# Nanobody edits against the exodeoxyribonuclease VII small subunit

The target was the exodeoxyribonuclease VII small subunit from Bacteroidota: MPRLKEIGIFMDAQQVEALSYSQALQALDDIVAQLEEGKVDFDSIKPLVQEADLLLRHCQALLTGTQHDVDTIAAQWKVLLEGEPEQAD

The starting binder was a nanobody, numbered sequentially along its chain: QVQLVESGGGLVQPGGSLRLSCAASGFTFSSYAMGWFRQDPGKEREFVAALSRSGVITAYADSVKGRFTISRDNAKNTLYLQMNNPKPEDTAVYYCARYRGPKPGRSASDVAYWGQGTQVTVSS

Co-folded model of the target and the binder:
């Protein structure tokens, strides 16, 4: 009984979560290009969109984390640079 | 005209290693998924490994996972298969395959163009 794994090649959530931002963007670009060809087998559209959604969500999570880390560093730099501004008049 | 030329086949001992190459020409190599299939005489071509145009989306046949590594160099228009720890069961003609689009598939029917094949023989 050959089933889903013999229909196509798709990453699951665990595989997606292991990707760097750059890798996730490259994989997403591969999927978008496949959909744009307009010759995608109809039964492949849903799993392709689902794979793209996983990748997009992963990219968003990585961006949110990076912004948080940058904000944290900026706050630390602000404290360092202003650490002893005790000259308030 | 699309051309796929395999090289690097030959005789290898079990536990050794061999690297197959596929030189591609006649199309924009970086736009397409590529793969390797193999065939014993009188049988259908069997999926070995494939990767998307970027190389990020990959798959391997269960029989070669952990032993074979597929890779590509888009600057050199070349596809590779690194065969580590080959077994006598890996003896076959290996074919370079270009898919119809940027993502690969496991079926030979997903392949648009085939190379001529290179013999790999794993002995003793």
């Amino acid at each position: 009984m050959p089933r889903l794994k013999e229909i196509g090649i798709f990453m699951d959530a665990q595989q997606v979560e292991a990707l760097s931002y750059s890798q996730a963007l490259q994989a997403l670009d591969d999927i978008v290009a496949q959909l744009e060809e307009g010759k995608v087998d109809f039964d492949s559209i849903k799993p392709l969109v689902q794979e793209a959604d996983l990748l997009l969500r992963h990219c968003q999570a990585l961006l949110t984390g990076t912004q948080h880390d940058v904000d944290t560093i900026a706050a630390q730099w602000k404290v360092l640079l202003e650490g002893e501004p005790e000259q308030a008049d | 005209q699309v051309q796929l030329v395999e090289s690097g086949g030959g005789l290898v001992q079990p536990g050794g290693s061999l690297r197959l190459s596929c030189a591609a020409s006649g199309f924009t190599f970086s736009s397409y998924a590529m793969g390797w299939f193999r065939q014993d005489p009188g049988k259908e071509r069997e999926f070995v490994a494939a990767l998307s145009r970027s190389g990020v989306i990959t798959a391997y046949a269960d029989s070669v996972k952990g032993r074979f590594t597929i890779s590509r160099d888009n600057a050199k228009n070349t596809l590779y298969l690194q065969m580590n720890n080959p077994k006598p069961e890996d003896t076959a003609v290996y074919y370079c395959a270009r898919y119809r689009g940027p993502k690969p598939g496991r079926s030979a029917s997903d392949v648009a163009y085939w190379g001529q094949g290179t013999q790999v023989t794993v002995s003793s």

All structures and effects described here came from computational prediction, and none was confirmed by experiment.

1. Serine in place of Gly101 and asparagine in place of Pro102, both in the binder's CDR3, greatly weakened predicted binding. Gly101 had grazed target Gln34, while Pro102 had rested against target Ala33 and Gln34. The candidate could not be placed reliably. Glycine and proline both shape a backbone in unusual ways, so either edit may have disturbed the loop.

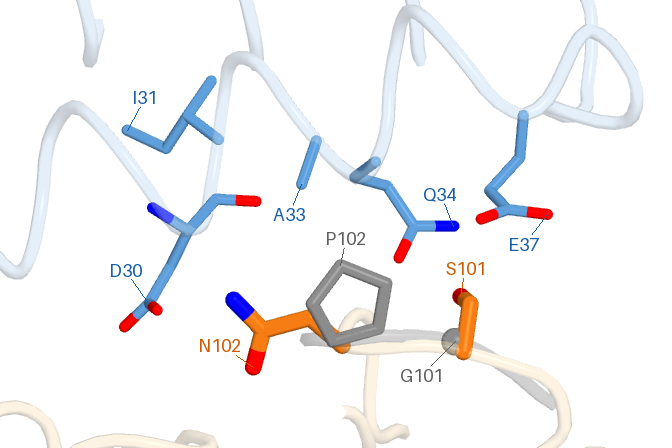
Ser101 and Asn102 laid onto the earlier pose near target Ala33, Gln34 and Glu37, with old side chains gray, new ones orange and target residues blue. The close-ups each come from a single predicted structure, whose polar contacts are dashed; the text follows the consensus of the predictions, so the two can differ.

2. The variant with serine in place of both Ala50 and Thr58, in CDR2, was predicted to bind the target worse. Each original residue had made only glancing contact with target Ile9, and no dependable pose emerged for the candidate. Contacts so light did little to explain the decline.

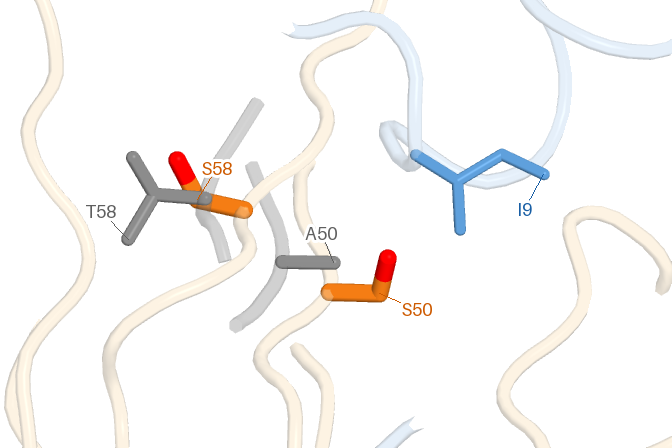
Serine in place of Ala50 and Thr58, with target Ile9.

3. For the binder carrying proline in place of Val56 in CDR2 and serine in place of Pro102, predicted association was strongly disfavored relative to the incumbent. Val56 had nestled among target Leu19, Gln23, Gln26 and Ala27. Proline there would constrain the backbone, while serine at 102 would remove the ring lying against target Ala33 and Gln34. The resulting pose was uncertain, and the two effects could not be separated.

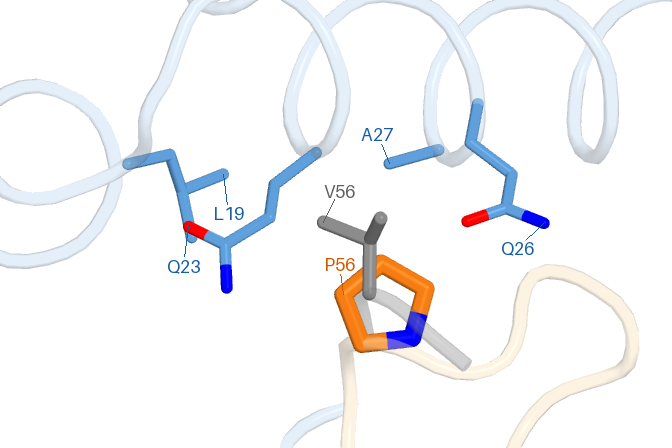
Proline in place of Val56, with target Leu19, Gln23, Gln26 and Ala27.

4. With glutamine in place of Lys103 and glutamate in place of Arg106, both in CDR3, affinity was expected to fall. Lys103 had lain along target Ile31, Gln34 and Leu48, forming a salt bridge with Glu51 and hydrogen bonds with Gln34 and the Ile9 backbone. Arg106 had leaned on target Glu6 and Ile9. No trustworthy pose was found. Making the loop more negative beside an acidic target may have contributed.

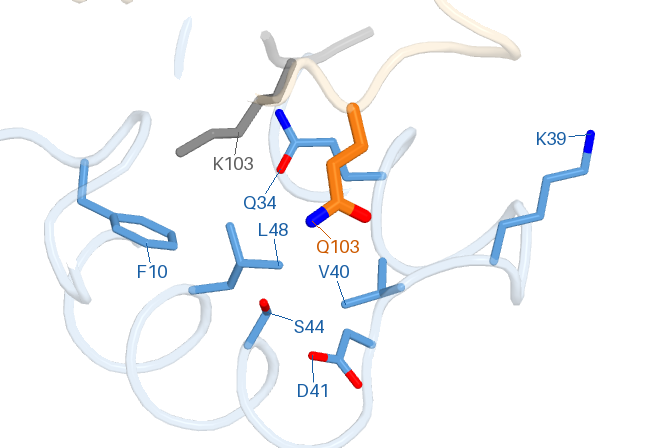
Glutamine in place of Lys103, with target residues including Phe10, Gln34 and Leu48.

5. Leucine in place of Arg100 in CDR3, with isoleucine in place of Lys103, improved predicted affinity over the incumbent. Arg100 had lacked a steady contact, and Leu100 merely brushed target Glu37. Ile103 gave up the bonds to target Glu51 and Ile9 but kept its backbone hydrogen bond to Gln34, and lay against Asp30, Ile31, Gln34 and Leu48. Binder Ile57 also traded target Met11 for Ile31. The salt bridge thus appeared dispensable, perhaps because the partly nonpolar site suited a hydrocarbon side chain. Both edits were carried forward, although neither could be credited alone.

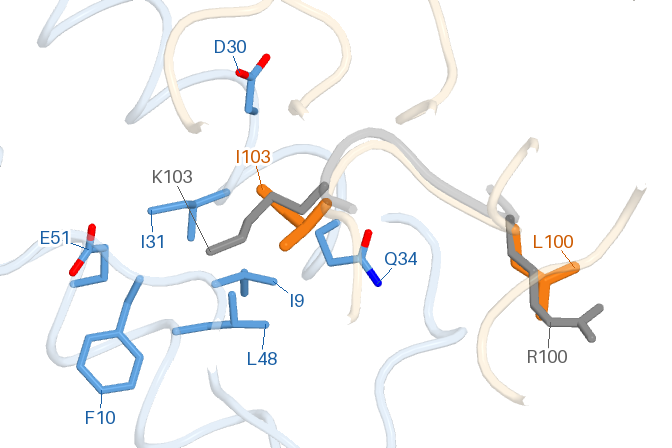
Isoleucine in place of Lys103 and leucine in place of Arg100, with target residues including Ile31, Gln34, Leu48 and Glu51.

6. Threonine in place of Ser52 in CDR2, together with asparagine in place of Arg106, was very harmful to predicted binding. Ser52 had sat against target Asp30 and hydrogen-bonded to it. In the incumbent, Arg106 touched target Gly8 and Ile9 and bonded to the Gly8 backbone. The candidate's placement was unresolved. Threonine retains a hydroxyl, but its methyl group may have crowded the site, and the shorter asparagine may have fallen short of the target.

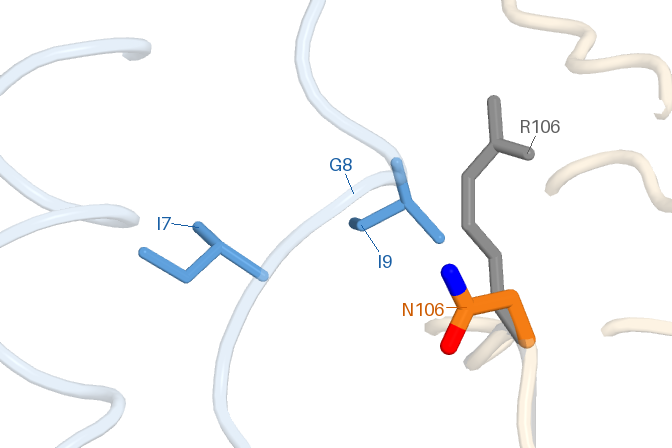
Asparagine in place of Arg106, laid onto the earlier pose beside target Ile7, Gly8 and Ile9.

7. Methionine in place of Ile57 in CDR2 and leucine in place of Ile103 improved predicted binding. Met57 kept the contacts with target Ala27 and Ile31 and added Ile9 and Met11, plausibly because its longer, flexible chain could reach across this nonpolar patch. Leu103 lost target Leu48 but preserved the other contacts and the backbone bond to Gln34, while binder Pro102 gained target Glu37. The pair was retained, with the gain belonging to the two jointly.

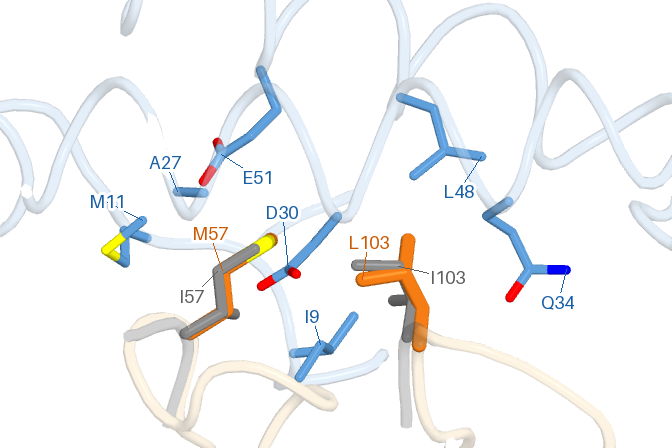
Leucine in place of Ile103 and methionine in place of Ile57, with target residues including Ile9, Met11, Ala27 and Gln34.

8. The variant with histidine in place of Leu103 was predicted to bind the target far worse. Leucine had fitted against target Asp30, Ile31 and Gln34, whereas the histidine candidate had no credible pose. Since this edit stood alone, it suggested that a flat, polar ring was a poor substitute for an aliphatic chain at this site.

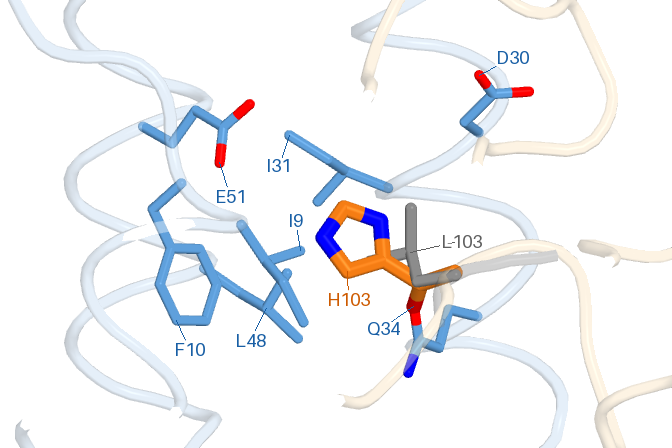
Histidine in place of Leu103, with target residues including Asp30, Ile31, Gln34 and Leu48.

9. For the binder carrying glycine in place of Arg106, predicted association was favored over the incumbent. Arginine had by then been resting only on target Gly8, and glycine just skimmed target Pro2 and Ile7. Elsewhere, binder Ala59 gained target Ile7, and binder Leu103 exchanged target Ile31 for Leu4. Removing the long side chain probably let the target's N-terminal segment settle differently against the nanobody. Gly106 was carried forward.

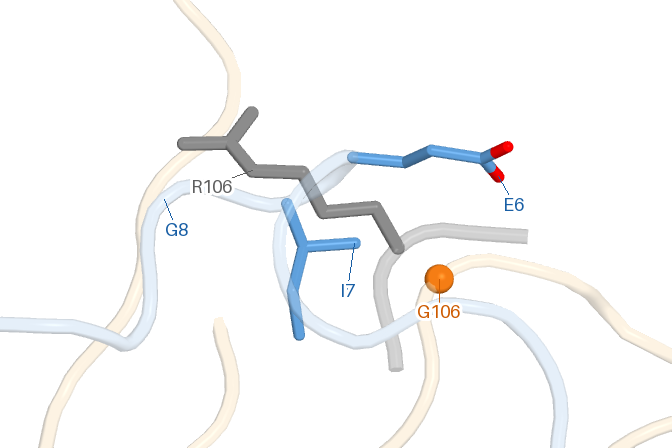
Glycine in place of Arg106, with target Glu6, Ile7 and Gly8.

10. With aspartate in place of Pro102 and tyrosine in place of Leu103, affinity was expected to fall steeply. Proline had lain against target Ala33, Gln34 and Glu37. Asp102 formed backbone hydrogen bonds to the latter two but put its negative charge near target Asp30. Tyr103 kept target Leu4 and Gln34 and spread to Arg3, Lys39 and Val40, though without leucine's backbone bond. Binder Met57 also reached target Asp30. Charge repulsion or a poorly seated ring may have outweighed the added contacts.

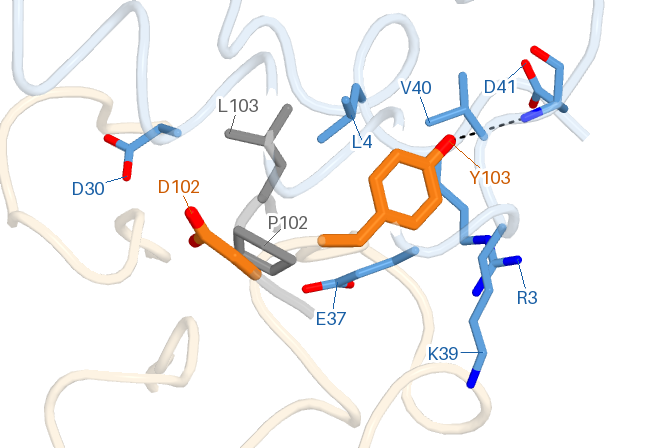
Tyrosine in place of Leu103 and aspartate in place of Pro102, with target residues including Arg3, Leu4, Asp30, Glu37 and Lys39.

11. Isoleucine in place of Ser54 and glutamine in place of Met57, both in CDR2, brought a large decline in predicted affinity. Ser54 had touched target Gln26 and bonded to Asp30 through both backbone and side chain, and Met57 had covered target Ile9, Ala27 and Ile31. No reliable complex emerged. The edits removed a hydroxyl from a polar site and put an amide on a nonpolar one, and either mismatch could have been responsible.

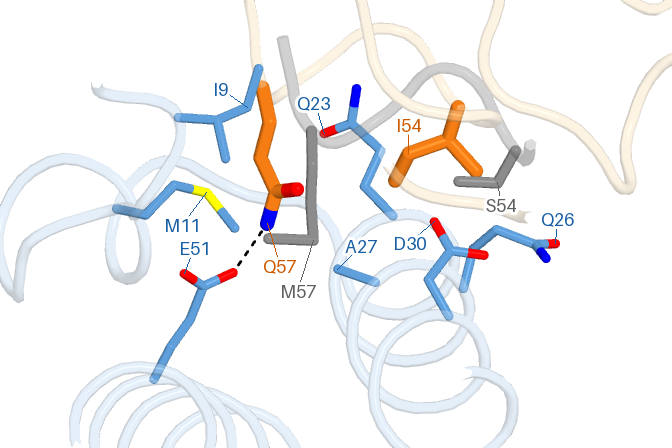
Glutamine in place of Met57 and isoleucine in place of Ser54, with target residues including Ile9, Gln26, Ala27 and Asp30.

12. Glutamate in place of Gly106 was harmful to predicted binding. It made only faint contact with target Ile7 and Gly8, where glycine had skimmed Pro2 and Ile7, and binder Ala59 lost its contact with target Ile7. Because glycine had also outperformed the oppositely charged arginine, the position seemed to favor minimal bulk or a flexible backbone over either charge.

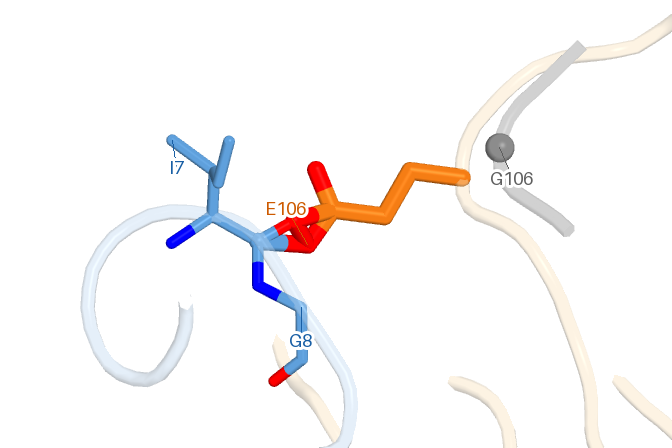
Glutamate in place of Gly106, with target Ile7 and Gly8.

13. Histidine in place of Arg53 in CDR2, with serine in place of Leu103, sharply weakened predicted binding. Arg53 had formed salt bridges with target Asp29 and Asp30, which the shorter, mostly neutral histidine would be unlikely to sustain. Serine also removed the nonpolar bulk that had met target Leu4 and Gln34. The pose was too uncertain to show which loss mattered.

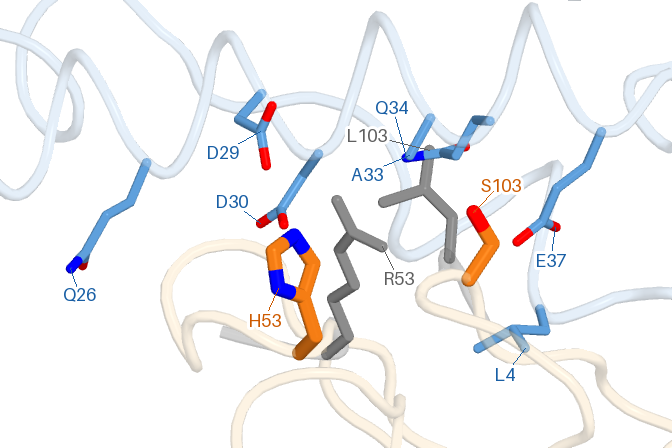
Serine in place of Leu103 and histidine in place of Arg53, with target residues including Leu4, Asp29, Asp30 and Gln34.

14. The variant with serine in place of Leu103 as its only edit was predicted to bind far worse. Ser103 hydrogen-bonded to target Glu37 through its backbone and side chain but gave up leucine's contacts with target Leu4 and Gln34. Binder Pro104 picked up Leu4 instead. The new polar bonds apparently could not replace leucine's fit. This edit was therefore costly even with Arg53 intact, leaving the effect of His53 in the preceding candidate unknown.

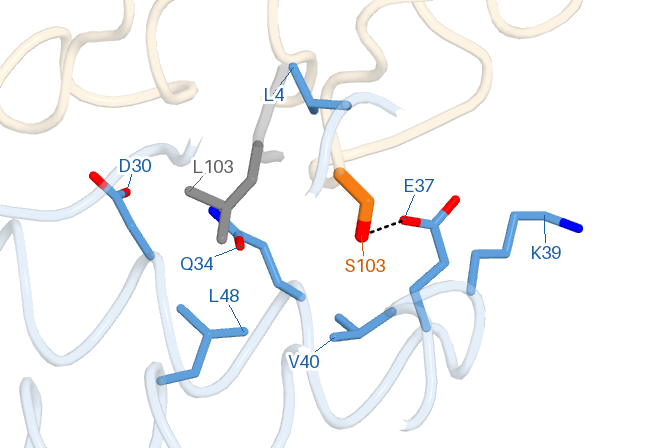
Serine in place of Leu103, with target residues including Leu4, Gln34 and Glu37.

15. For the binder carrying tyrosine in place of both Pro104 and Asp110, in CDR3, predicted association was heavily disfavored relative to the incumbent. Pro104 had rested on target Ile9, and Asp110 on target Pro2. The candidate had no well-defined position on the target. The large rings may have crowded the N-terminal segment, or the loss of proline may have loosened the loop.

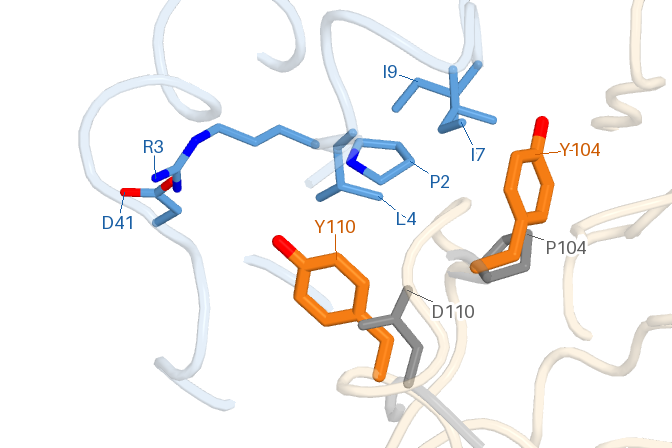
Tyrosine in place of Pro104 and Asp110, with target residues including Pro2, Leu4, Ile7 and Ile9.

16. With asparagine in place of Arg53 and tyrosine in place of Ser54, affinity was expected to drop substantially. The original pair had supplied salt bridges to target Asp29 and Asp30 and hydrogen bonds to Asp30. Asparagine has no charge, and tyrosine holds its hydroxyl much farther from the backbone than serine does. The candidate could not be positioned with confidence, consistent with disruption of this polar cluster.

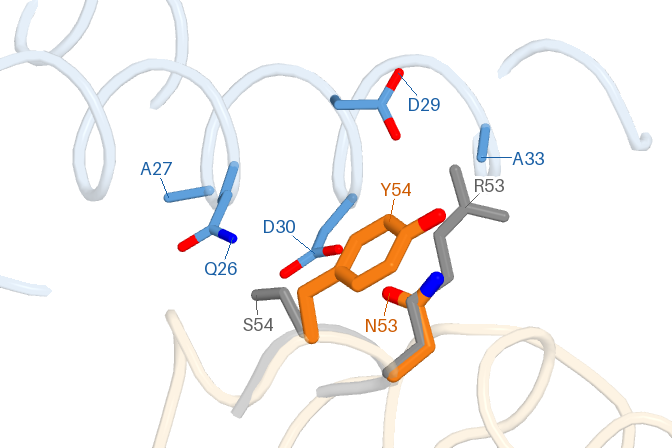
Tyrosine in place of Ser54 and asparagine in place of Arg53, laid onto the earlier pose near target Gln26, Asp29 and Asp30.

17. Tyrosine in place of both Ser52 in CDR2 and Gly105 in CDR3 produced a marked decline in predicted affinity. Ser52 had hydrogen-bonded to target Asp30, while Gly105 had lightly touched target Pro2 and Ile7. No convincing pose remained. Each edit put a bulky ring where a very small residue had approached the target, so crowding at either site was plausible.

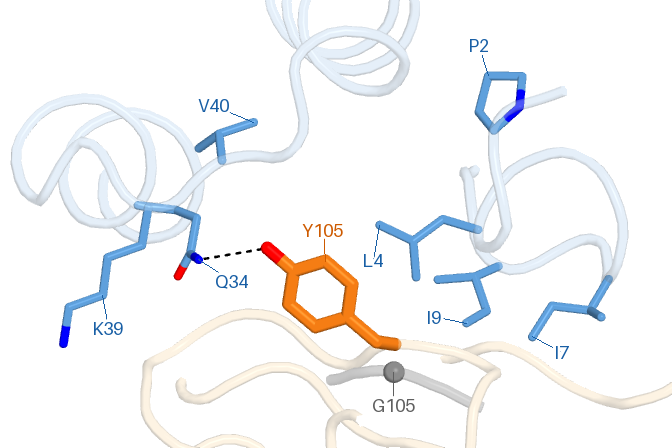
Tyrosine in place of Gly105, with target residues including Pro2, Leu4, Ile7 and Ile9.

18. Aspartate in place of Thr58 and leucine in place of Pro104 were together very harmful to predicted binding. Thr58 had grazed target Gly8 and Ile9, and Pro104 had lain against Ile9. The candidate's pose was unreliable. Leucine preserved nonpolar character but not proline's backbone constraint, while aspartate brought charge near a hydrophobic target residue. Either change might have unsettled the fit.

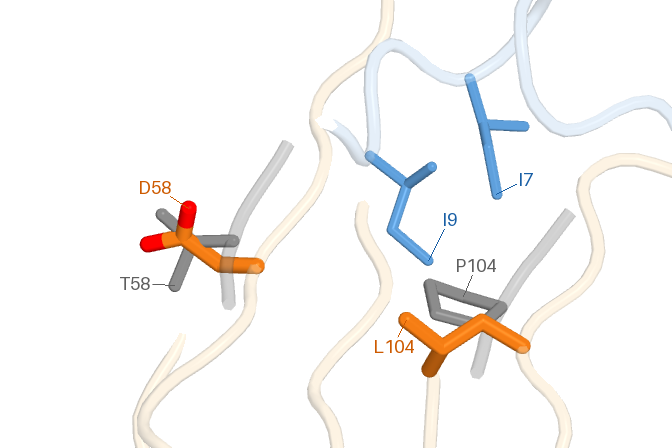
Leucine in place of Pro104 and aspartate in place of Thr58, with target Ile7 and Ile9.

19. Histidine in place of Val56 and serine in place of Pro102 severely weakened predicted binding. Val56 had occupied the patch formed by target Leu19, Gln23, Gln26 and Ala27, and Pro102 had met target Ala33, Gln34 and Glu37. Again no secure pose was obtained. Histidine may have been too large or polar for the valine site, but the third candidate also carried Ser102, which could have accounted for both declines.

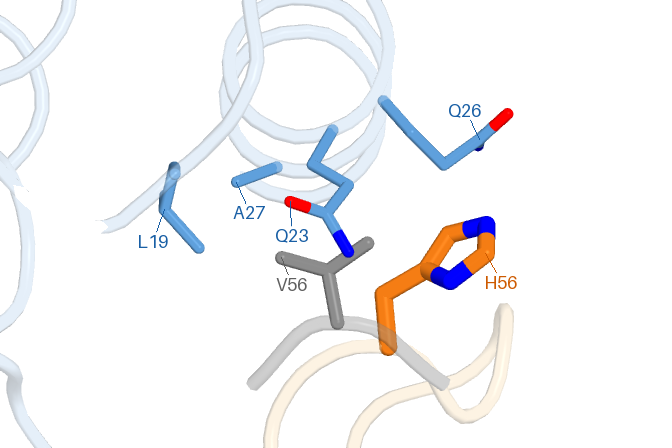
Histidine in place of Val56, with target Leu19, Gln23, Gln26 and Ala27.

The best design overall was the ninth candidate, which combined Met57, Leu100, Leu103 and Gly106. It had a confidently modelled interface and was predicted to bind far better than the starting nanobody.

Its sequence was: QVQLVESGGGLVQPGGSLRLSCAASGFTFSSYAMGWFRQDPGKEREFVAALSRSGVMTAYADSVKGRFTISRDNAKNTLYLQMNNPKPEDTAVYYCARYLGPLPGGSASDVAYWGQGTQVTVSS

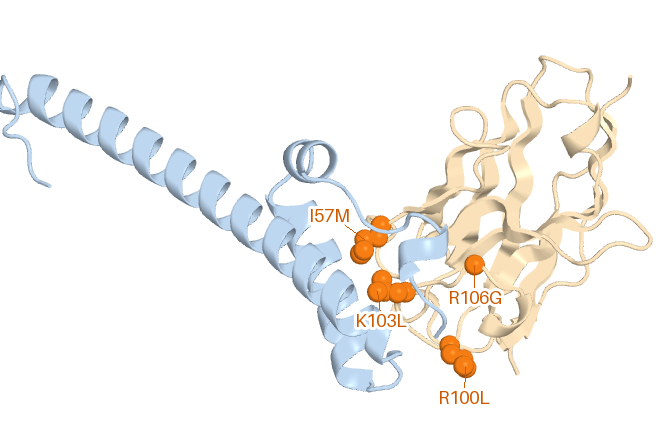
The whole final complex, with the target pale blue, the binder pale orange and side chains that differ from the start as orange spheres.

Taken together, the predictions favored a compact polar cluster flanked by nonpolar contacts. In CDR2, the preferred binder had small hydroxyl side chains at 52 and 54 for target Asp30, and arginine at 53 for Asp29 and Asp30. Beside them, Val56 met the patch around target Leu19 and Ala27, and Met57 spanned target Ile9, Ala27 and Ile31. In CDR3, Pro102 lay along the target helix at Ala33, Gln34 and Glu37, and Pro104 rested on target Ile9. These residues were edited only in pairs, so their individual importance remained an inference.

The clearest preferences were for an aliphatic side chain such as leucine at binder position 103, against target Leu4 and Gln34, and for glycine at 106, where the target's N-terminal segment approached binder Phe47 and Ala59. The predictions argued against histidine or serine at 103 and a long charged side chain at 106. More tentatively, they discouraged negative charge near target Asp30, bulky replacements for the binder's small interface residues, and loss of the CDR3 prolines.